Engineer: Let's begin with the surface being covered. The target is the catalytic subunit of a bacterial molybdopterin synthase, and the binder, a nanobody, sits on a helix near the target's start, plus the loop just before it and a strand residue further along. Residues are counted sequentially along each chain.

Target sequence: MAYMDLIEFAARLREKAGSDTGMILIHNGIVRNSSRDGRPVKSIEVKVDRGKLSRVLTDARKLTGITAAEAEIQEGRLGVGEDIMLLGIAGSTREHVITALASTLDRIKKEVTRKQEFSN
Starting nanobody: QVQLVESGGGSVQAGGSLRLSCAASGSTSGIRRIGWYRQAPGKQRELVAAISSNGIIDYADFVKGRFTISRDNAKNTVYLQMNSLKPEDTAVYYCKALVVLSVRTFEYSDYWGQGTQVTVSS

Computed backbone of the complex, before any changes:
Amino acid sequence: MAYMDLIEFAARLREKAGSDTGMILIHNGIVRNSSRDGRPVKSIEVKVDRGKLSRVLTDARKLTGITAAEAEIQEGRLGVGEDIMLLGIAGSTREHVITALASTLDRIKKEVTRKQEFSN
Amino acid sequence: QVQLVESGGGSVQAGGSLRLSCAASGSTSGIRRIGWYRQAPGKQRELVAAISSNGIIDYADFVKGRFTISRDNAKNTVYLQMNSLKPEDTAVYYCKALVVLSVRTFEYSDYWGQGTQVTVSS
Repeated sequence: MAYMDLIEFAARLREKAGSDTGMILIHNGIVRNSSRDGRPVKSIEVKVDRGKLSRVLTDARKLTGITAAEAEIQEGRLGVGEDIMLLGIAGSTREHVITALASTLDRIKKEVTRKQEFSN
Repeated sequence: QVQLVESGGGSVQAGGSLRLSCAASGSTSGIRRIGWYRQAPGKQRELVAAISSNGIIDYADFVKGRFTISRDNAKNTVYLQMNSLKPEDTAVYYCKALVVLSVRTFEYSDYWGQGTQVTVSS
């Protein structure tokens, strides 16, 4: 069973965050046993556009109040319960960090990753 | 539970090289990241370079390609090769290890070495 190292990831995020950092928020995407429309899932295949990921993270770091942004995304075949990704945002205030994480996560799902689900 | 011993410090002329070593002993299986930090008199301790157990490496901007961090997993030792040294690199260099005790309960600890002096004369 493959787990991403959340504590190591958070440490790296804090190393990059400046002294005006008031909070860190980390999203951990995990493979569920069902799709959004309720179909069973046994595994997924994930493809990642690393160039678009770099651009999305660069844009996130420019958002108001953001002091660091990092992501790690697994490629290939992943089983139920395995980690898909970590996305971390550090910033000065709660509102800025929550907004930045939500928007950046949406961009990753739309522009960076391609996911195929398998029921068998 | 983890002990870190730095070595390799000393005095060199500007432009010279030094290689620092950080040997980890004790309960080392939980080490997730080892880094080098430095502190000059009157200044805050600052990151120089760090390496994670999964191979991710980070350097501070001031390094500008002059230093290289590496790891010998068999010896539980992390090295910092320091080239093109400048007087402003004069500092005590500390090794730090991030040790994860339990991912499930988020138990972790930082362990620091005693430090090794690096002095770069002009």

What does that surface look like?

Analyst: It is mixed. The helix offers a greasy strip, Leu6, Ile7, Ala10 and Ala11, beside charged residues: the acids Glu8 and Glu15 and the bases Arg12 and Lys16. Asp5 in the loop adds another acid. In the starting model, the binder's CDR1 arginines, Arg32 and Arg33, meet the acids, CDR2 reaches Glu8, Arg12 and Lys16, and CDR3 lays Leu98, Val100, Phe106 and Tyr108 on Ile7. All of this, contacts and binding outcomes alike, is computed by modelling; nothing here has been measured.

Engineer: First mutation: Arg33Leu in CDR1. Arg33 forms salt bridges with the target's Glu8 and Glu15, but it also lies near Arg12, a like charge. What happens?

Analyst: Predicted binding is sharply reduced. The model no longer places the binder with any confidence, so there are no new contacts to read for Leu33. A likely reason is that leucine cannot pair with two acids, and that this loss outweighs any relief from the neighboring Arg12. The working design stays as it started.

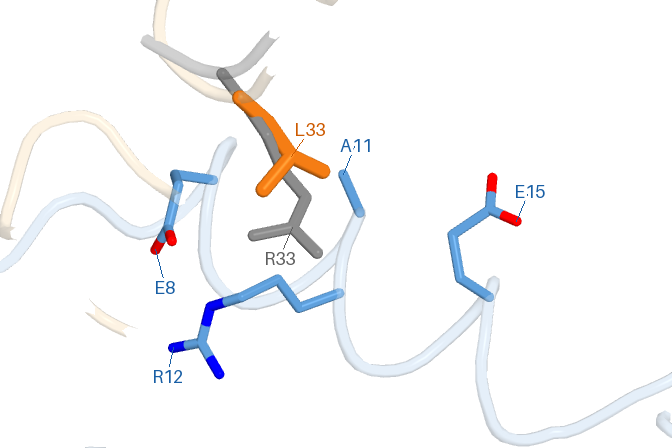
Close-up of Arg33Leu, with the old side chain in gray, the new one in orange and the target's Glu8, Ala11, Arg12 and Glu15 in blue. Each close-up shows one of several predicted models, with close polar atoms joined by dashes; the text follows the consensus of the predictions, so the two can differ.

Engineer: The next mutant has Arg33Ile at the same position. This side chain is also greasy, but branched closer to the backbone.

Analyst: It is computed to be strongly unfavorable as well. Again no reliable placement emerges. Isoleucine shares leucine's lack of charge, so the same inference fits both: Glu8 and Glu15 lose their partner. The starting sequence is still the working design.

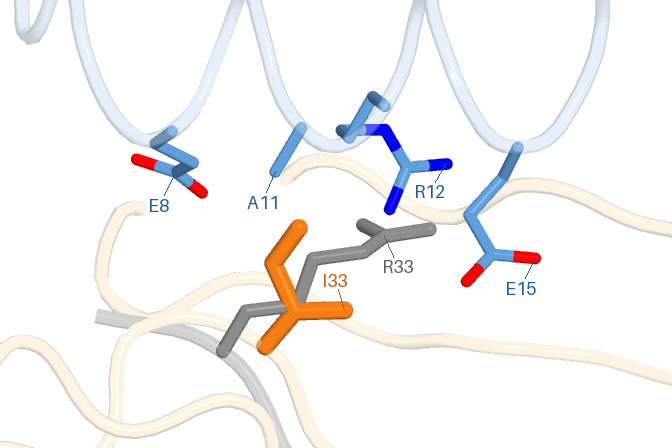
Close-up of Arg33Ile, with the target's Glu8, Ala11, Arg12 and Glu15.

Engineer: Now CDR3. Phe106 rests against the target's Leu6 and Ile7. The mutation is Phe106Arg, which could look for an acid instead.

Analyst: Predicted affinity decreases. Arg106 keeps only a marginal touch on Leu6 and finds no acid. Nearby, Val100 lets go of Ile7 and Ser52 no longer packs against Glu8. There are gains too: Leu98 packs on Glu8, and Tyr108 packs on and hydrogen-bonds to Asp5. They don't make up the difference in the prediction. Probably a charged side chain is a poor replacement for an aromatic ring over greasy residues. Phe106 stays.

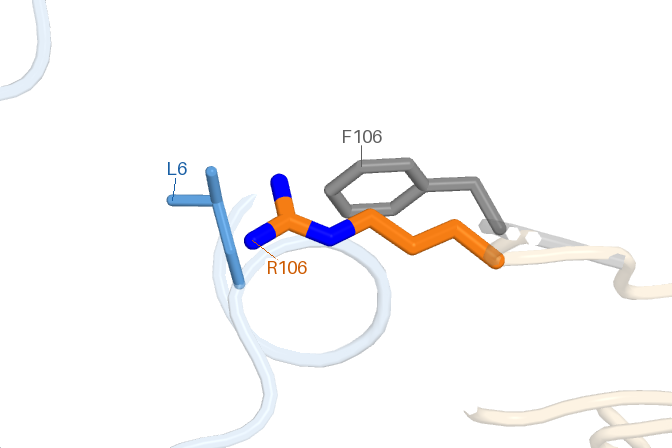
Close-up of Phe106Arg, with the old binder laid onto the new pose and the target's Leu6 shown.

Engineer: In CDR2, Ile56 packs on the target's Arg12. The mutant carries Ile56Phe, a larger and aromatic side chain.

Analyst: This one is expected to hurt. Phe56 still packs on Arg12 and even adds Glu72, so the contact list looks slightly richer while the prediction gets worse. The contacts don't explain that, and it is a useful warning: more contacts need not mean better predicted binding. The working design keeps Ile56.

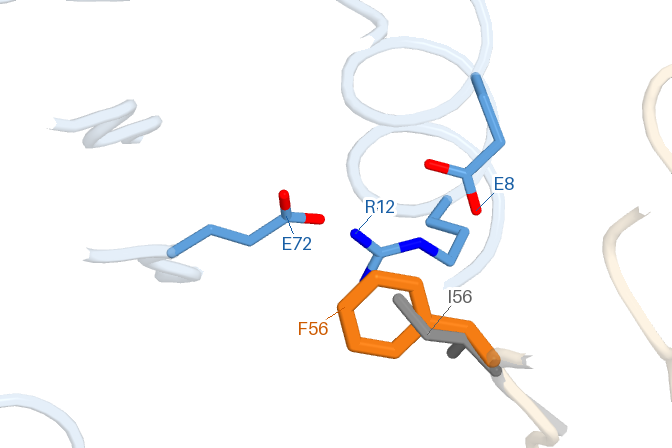
Close-up of Ile56Phe, with the target's Glu8, Arg12 and Glu72.

Engineer: Also in CDR2, Ser52 is small and hydrogen-bonds to the target's Glu8. The mutation is Ser52Tyr, which keeps a hydroxyl but puts it on a much bulkier side chain.

Analyst: Predicted affinity falls steeply, and the binder loses its confident placement. Size is the plausible culprit: tyrosine can still hydrogen-bond, but it needs far more room than serine. Ser52 remains.

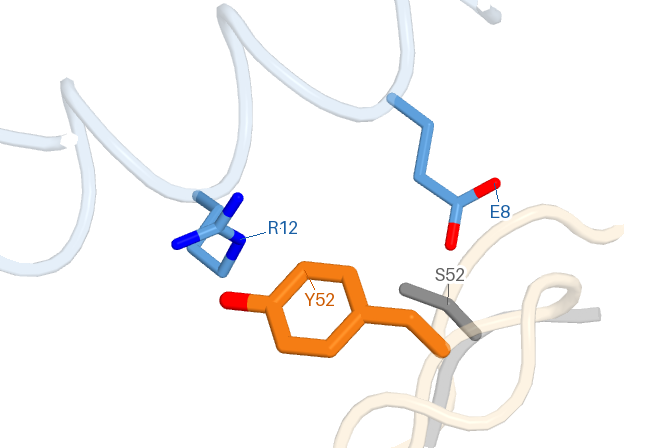
Close-up of Ser52Tyr, with the target's Glu8 and Arg12.

Engineer: Back to CDR1 and the other arginine. Arg32 makes a salt bridge with the target's Asp5 and packs on both Asp5 and Glu8. The mutant has Arg32Trp.

Analyst: Predicted binding is much reduced, with no dependable pose left. Tryptophan offers a broad surface but no positive charge, and the likely cost is the pairing with Asp5. Arg32 is retained.

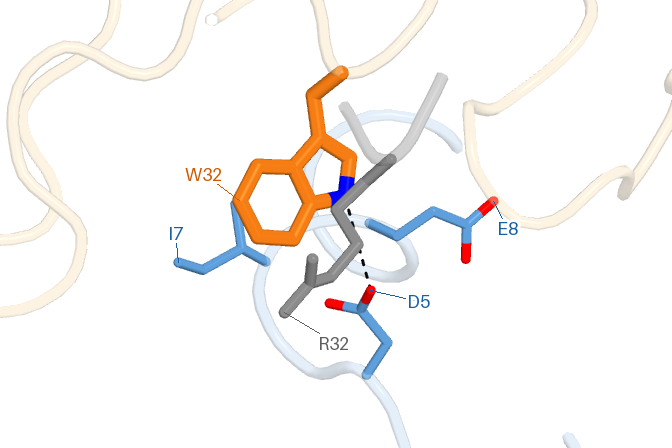
Close-up of Arg32Trp, with the target's Asp5, Ile7 and Glu8.

Engineer: Next, Leu98His in CDR3. Leu98 packs on the target's Ile7.

Analyst: That is computed to be unfavorable, though not as severely as the CDR1 mutations. The model can't settle on where the binder sits. Histidine is more polar than leucine, so it is probably a weaker partner for Ile7. The working design is still the starting sequence.

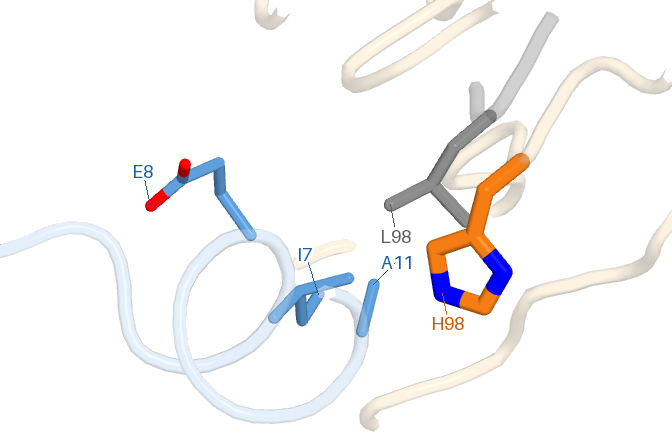
Close-up of Leu98His, with the target's Ile7, Glu8 and Ala11.

Engineer: Asp58 in CDR2 makes a salt bridge with the target's Lys16 but sits close to Glu15, another acid. The mutation is Asp58Glu: same charge, one carbon longer.

Analyst: Predicted binding is improved, so Asp58Glu is carried forward. Glu58 keeps the salt bridge with Lys16, and the close approach to Glu15 is gone. The extra length may let the acid reach Lys16 while avoiding its like-charged neighbor. The whole pose also shifts: Tyr37, a framework residue, now packs on and hydrogen-bonds to Glu15, while Leu47 loses its packing there. Arg33 gives up its salt bridge with Glu15 but packs on Glu8. With so much moving, the gain can't be pinned on one contact.

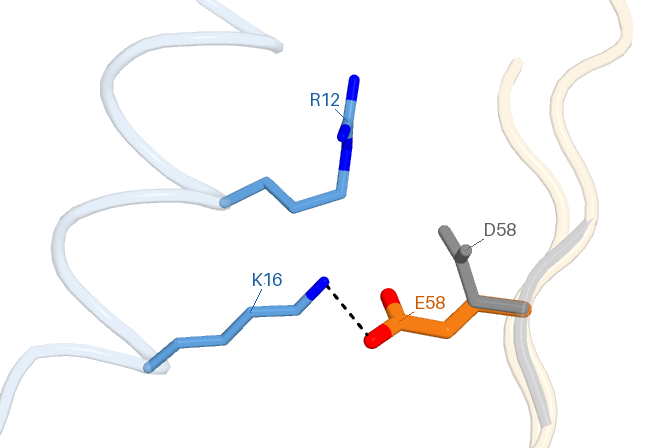
Close-up of Asp58Glu, with the old binder laid onto the new pose and the target's Arg12 and Lys16 shown.

Engineer: So the working design now has Glu58. On it, Arg32Lys swaps one positive charge for another at the residue facing Asp5.

Analyst: Predicted affinity drops heavily, and confidence in the pose goes with it. Charge alone therefore doesn't seem to be enough here. Lysine carries its charge on a slimmer end group than arginine, which may serve less well for both pairing with Asp5 and packing on Asp5 and Glu8. Arg32 stays.

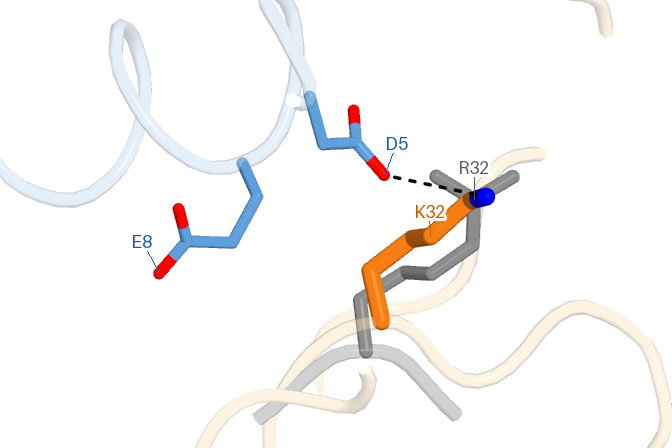
Close-up of Arg32Lys, with the target's Asp5 and Glu8.

Engineer: Ser102 in CDR3 is at the fringe, with only a glancing touch on the target's Ile7. The mutation is Ser102Asp.

Analyst: Predicted binding is essentially unchanged. Asp102 has no steady contact with the target, and Ser102 had almost none to lose, so a neutral result is reasonable. With nothing gained, the working design keeps serine.

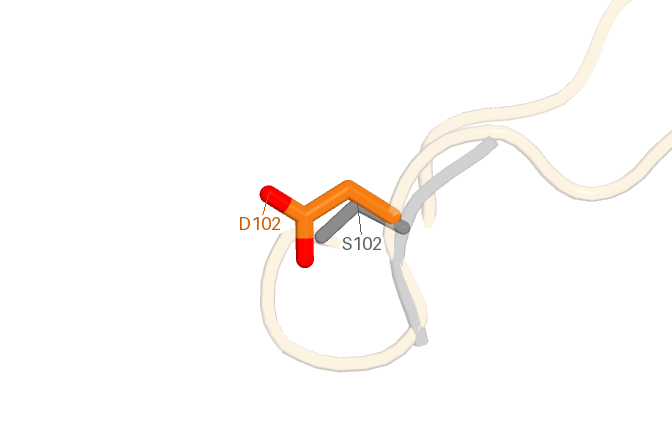
Close-up of Ser102Asp, where no target residue is near enough to be drawn.

Engineer: Phe106 again, this time as Phe106Leu. In the shifted pose, the phenylalanine packs on the target's Leu6, Ile7 and Ala10. Leucine stays greasy but is smaller and has no ring.

Analyst: The mutant is predicted to bind far less well. Leu106 holds on to Ile7 but loses Leu6 and Ala10. So a greasy character isn't sufficient by itself; the likely shortfall is the reach of the larger ring across the strip. Phe106 is kept.

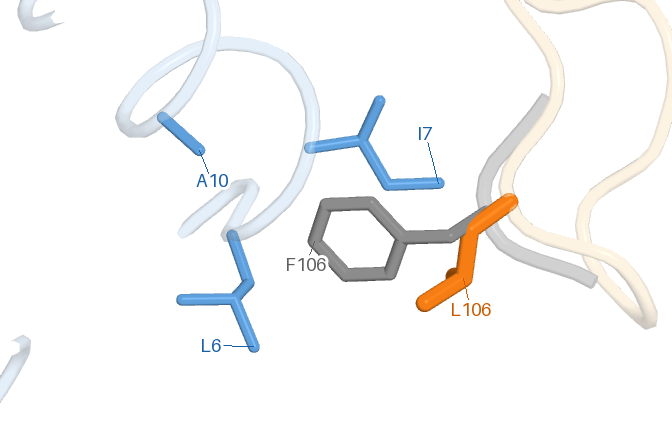
Close-up of Phe106Leu, with the target's Leu6, Ile7 and Ala10.

Engineer: One more at position 32: Arg32Thr, which is short, polar and uncharged.

Analyst: It is expected to hurt badly, and again no trustworthy pose results. Threonine has neither the charge for Asp5 nor arginine's length. The working design goes on with Arg32.

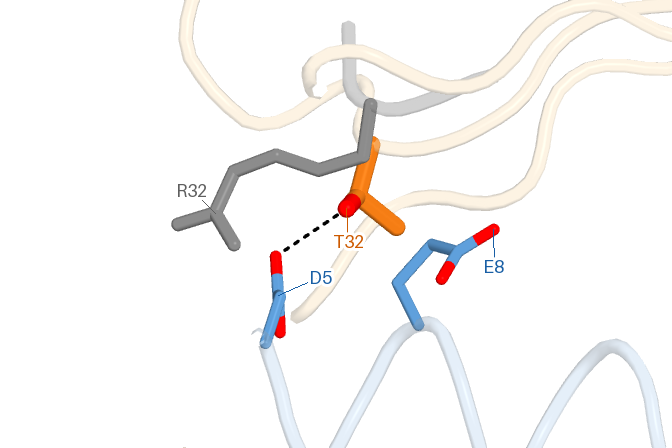
Close-up of Arg32Thr, with the target's Asp5 and Glu8.

Engineer: Position 58 now holds glutamate, bridged to the target's Lys16. The mutant has Glu58Tyr, trading the charge for an aromatic ring.

Analyst: Predicted affinity decreases. Tyr58 packs on Glu15 and Lys16, but the salt bridge is gone. The pose shifts too: Arg33 regains its salt bridge with Glu15, Leu47 packs there again, and Tyr108 hydrogen-bonds to Asp5, while Tyr37 loses Glu15 altogether. A plausible reading is that packing doesn't replace the charge pairing with Lys16, although the shift blurs the comparison. Glu58 stays.

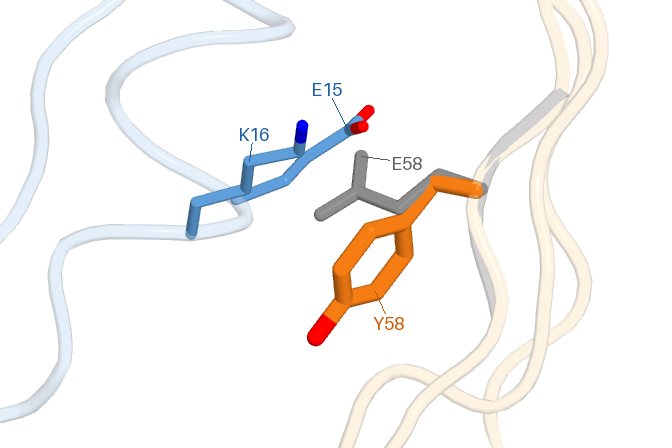
Close-up of Glu58Tyr, with the old binder laid onto the new pose and the target's Glu15 and Lys16 shown.

Engineer: Asp110, late in CDR3, has no steady contact with the target. The mutation is Asp110Trp, from a small acid to the largest aromatic side chain.

Analyst: Predicted affinity increases, and Asp110Trp joins Glu58 in the working design. Trp110 packs on Ala11 and Glu15, where the aspartate did nothing lasting. The probable benefit is new buried surface at a spot that was idle. One change looks less welcome: Arg33 now lies near Lys16, a like charge, yet the prediction still improves overall.

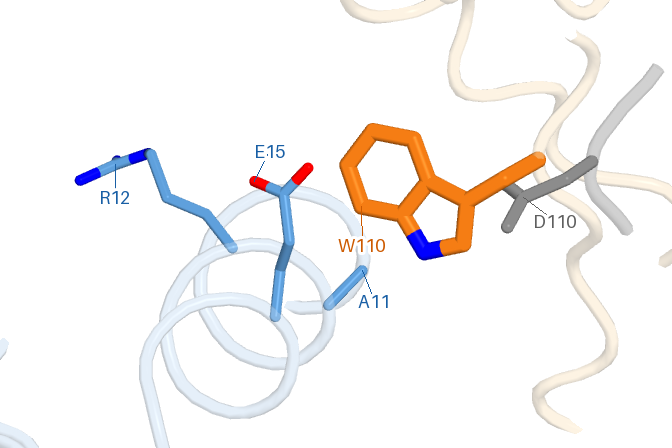
Close-up of Asp110Trp, with the target's Ala11, Arg12 and Glu15.

Engineer: On that background, Ser52Leu. Serine hydrogen-bonds to the target's Glu8; leucine is larger and can't.

Analyst: Predicted binding is greatly reduced. Leu52 packs on Glu8, but the hydrogen bond disappears. Around it, Asn54 no longer packs on Tyr3, nor Ile56 on Glu72. A greasy side chain is probably a poor match for an acid that had a polar partner. Ser52 stays.

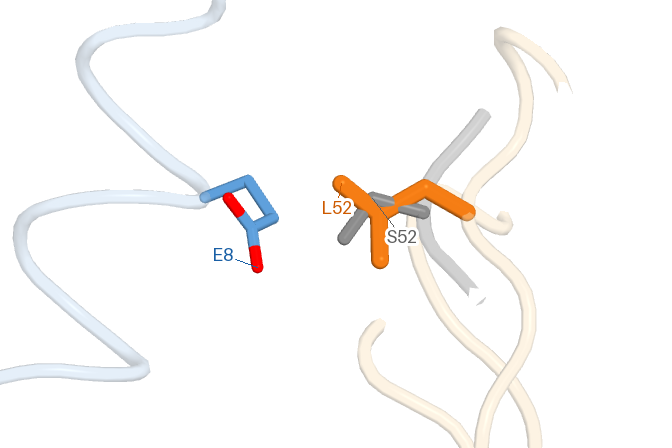
Close-up of Ser52Leu, with the target's Glu8.

Engineer: Where does that leave the working design?

Analyst: The best design overall is the starting nanobody with Asp58Glu/Asp110Trp. It is predicted to bind far better than the start, and its modelled interface is held with moderate confidence.

Final design: QVQLVESGGGSVQAGGSLRLSCAASGSTSGIRRIGWYRQAPGKQRELVAAISSNGIIEYADFVKGRFTISRDNAKNTVYLQMNSLKPEDTAVYYCKALVVLSVRTFEYSWYWGQGTQVTVSS

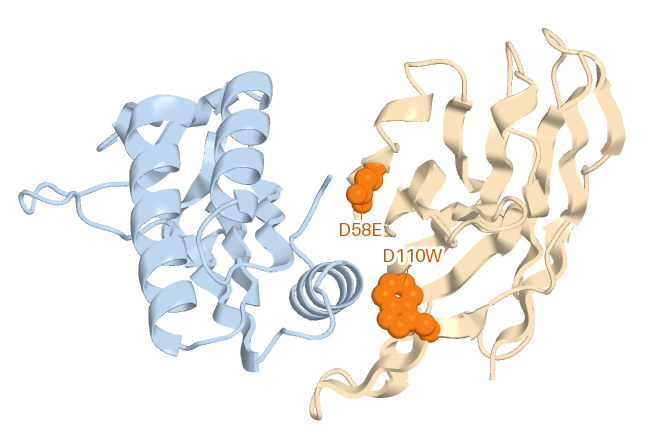
The whole final complex, with the target in pale blue, the binder in pale orange and the side chains that differ from the start as orange spheres.

Engineer: What, then, does this target want from a binder?

Analyst: The predictions favor matching each part of the surface in kind. For the acids, they favor arginine at 32, facing Asp5 and Glu8; tryptophan, lysine and threonine all fail there. They also favor arginine over leucine or isoleucine at 33, beside Glu8. At 52 they favor a small, polar serine for Glu8, since tyrosine and leucine both do badly.

For Lys16, they favor an acid at 58, with glutamate ahead of aspartate and tyrosine behind glutamate. The pose moves in both comparisons, so the exact cause remains open.

For the greasy strip, they favor phenylalanine at 106, over both arginine and leucine, and leucine rather than histidine at 98. Tryptophan at 110 adds packing on Ala11 and Glu15. Isoleucine is preferred to phenylalanine at 56, for reasons the contacts don't show, and 102 seems indifferent to the one change tried.

Other contacts in the final model, such as Tyr37 and Lys96 with Glu15, Asn54 with Tyr3, and Tyr108 with Ile7 and Ala11, were never tested by mutation, so their importance is unknown. What the predictions advise against is removing the CDR1 charges, crowding position 52, or judging a mutant by its number of contacts alone.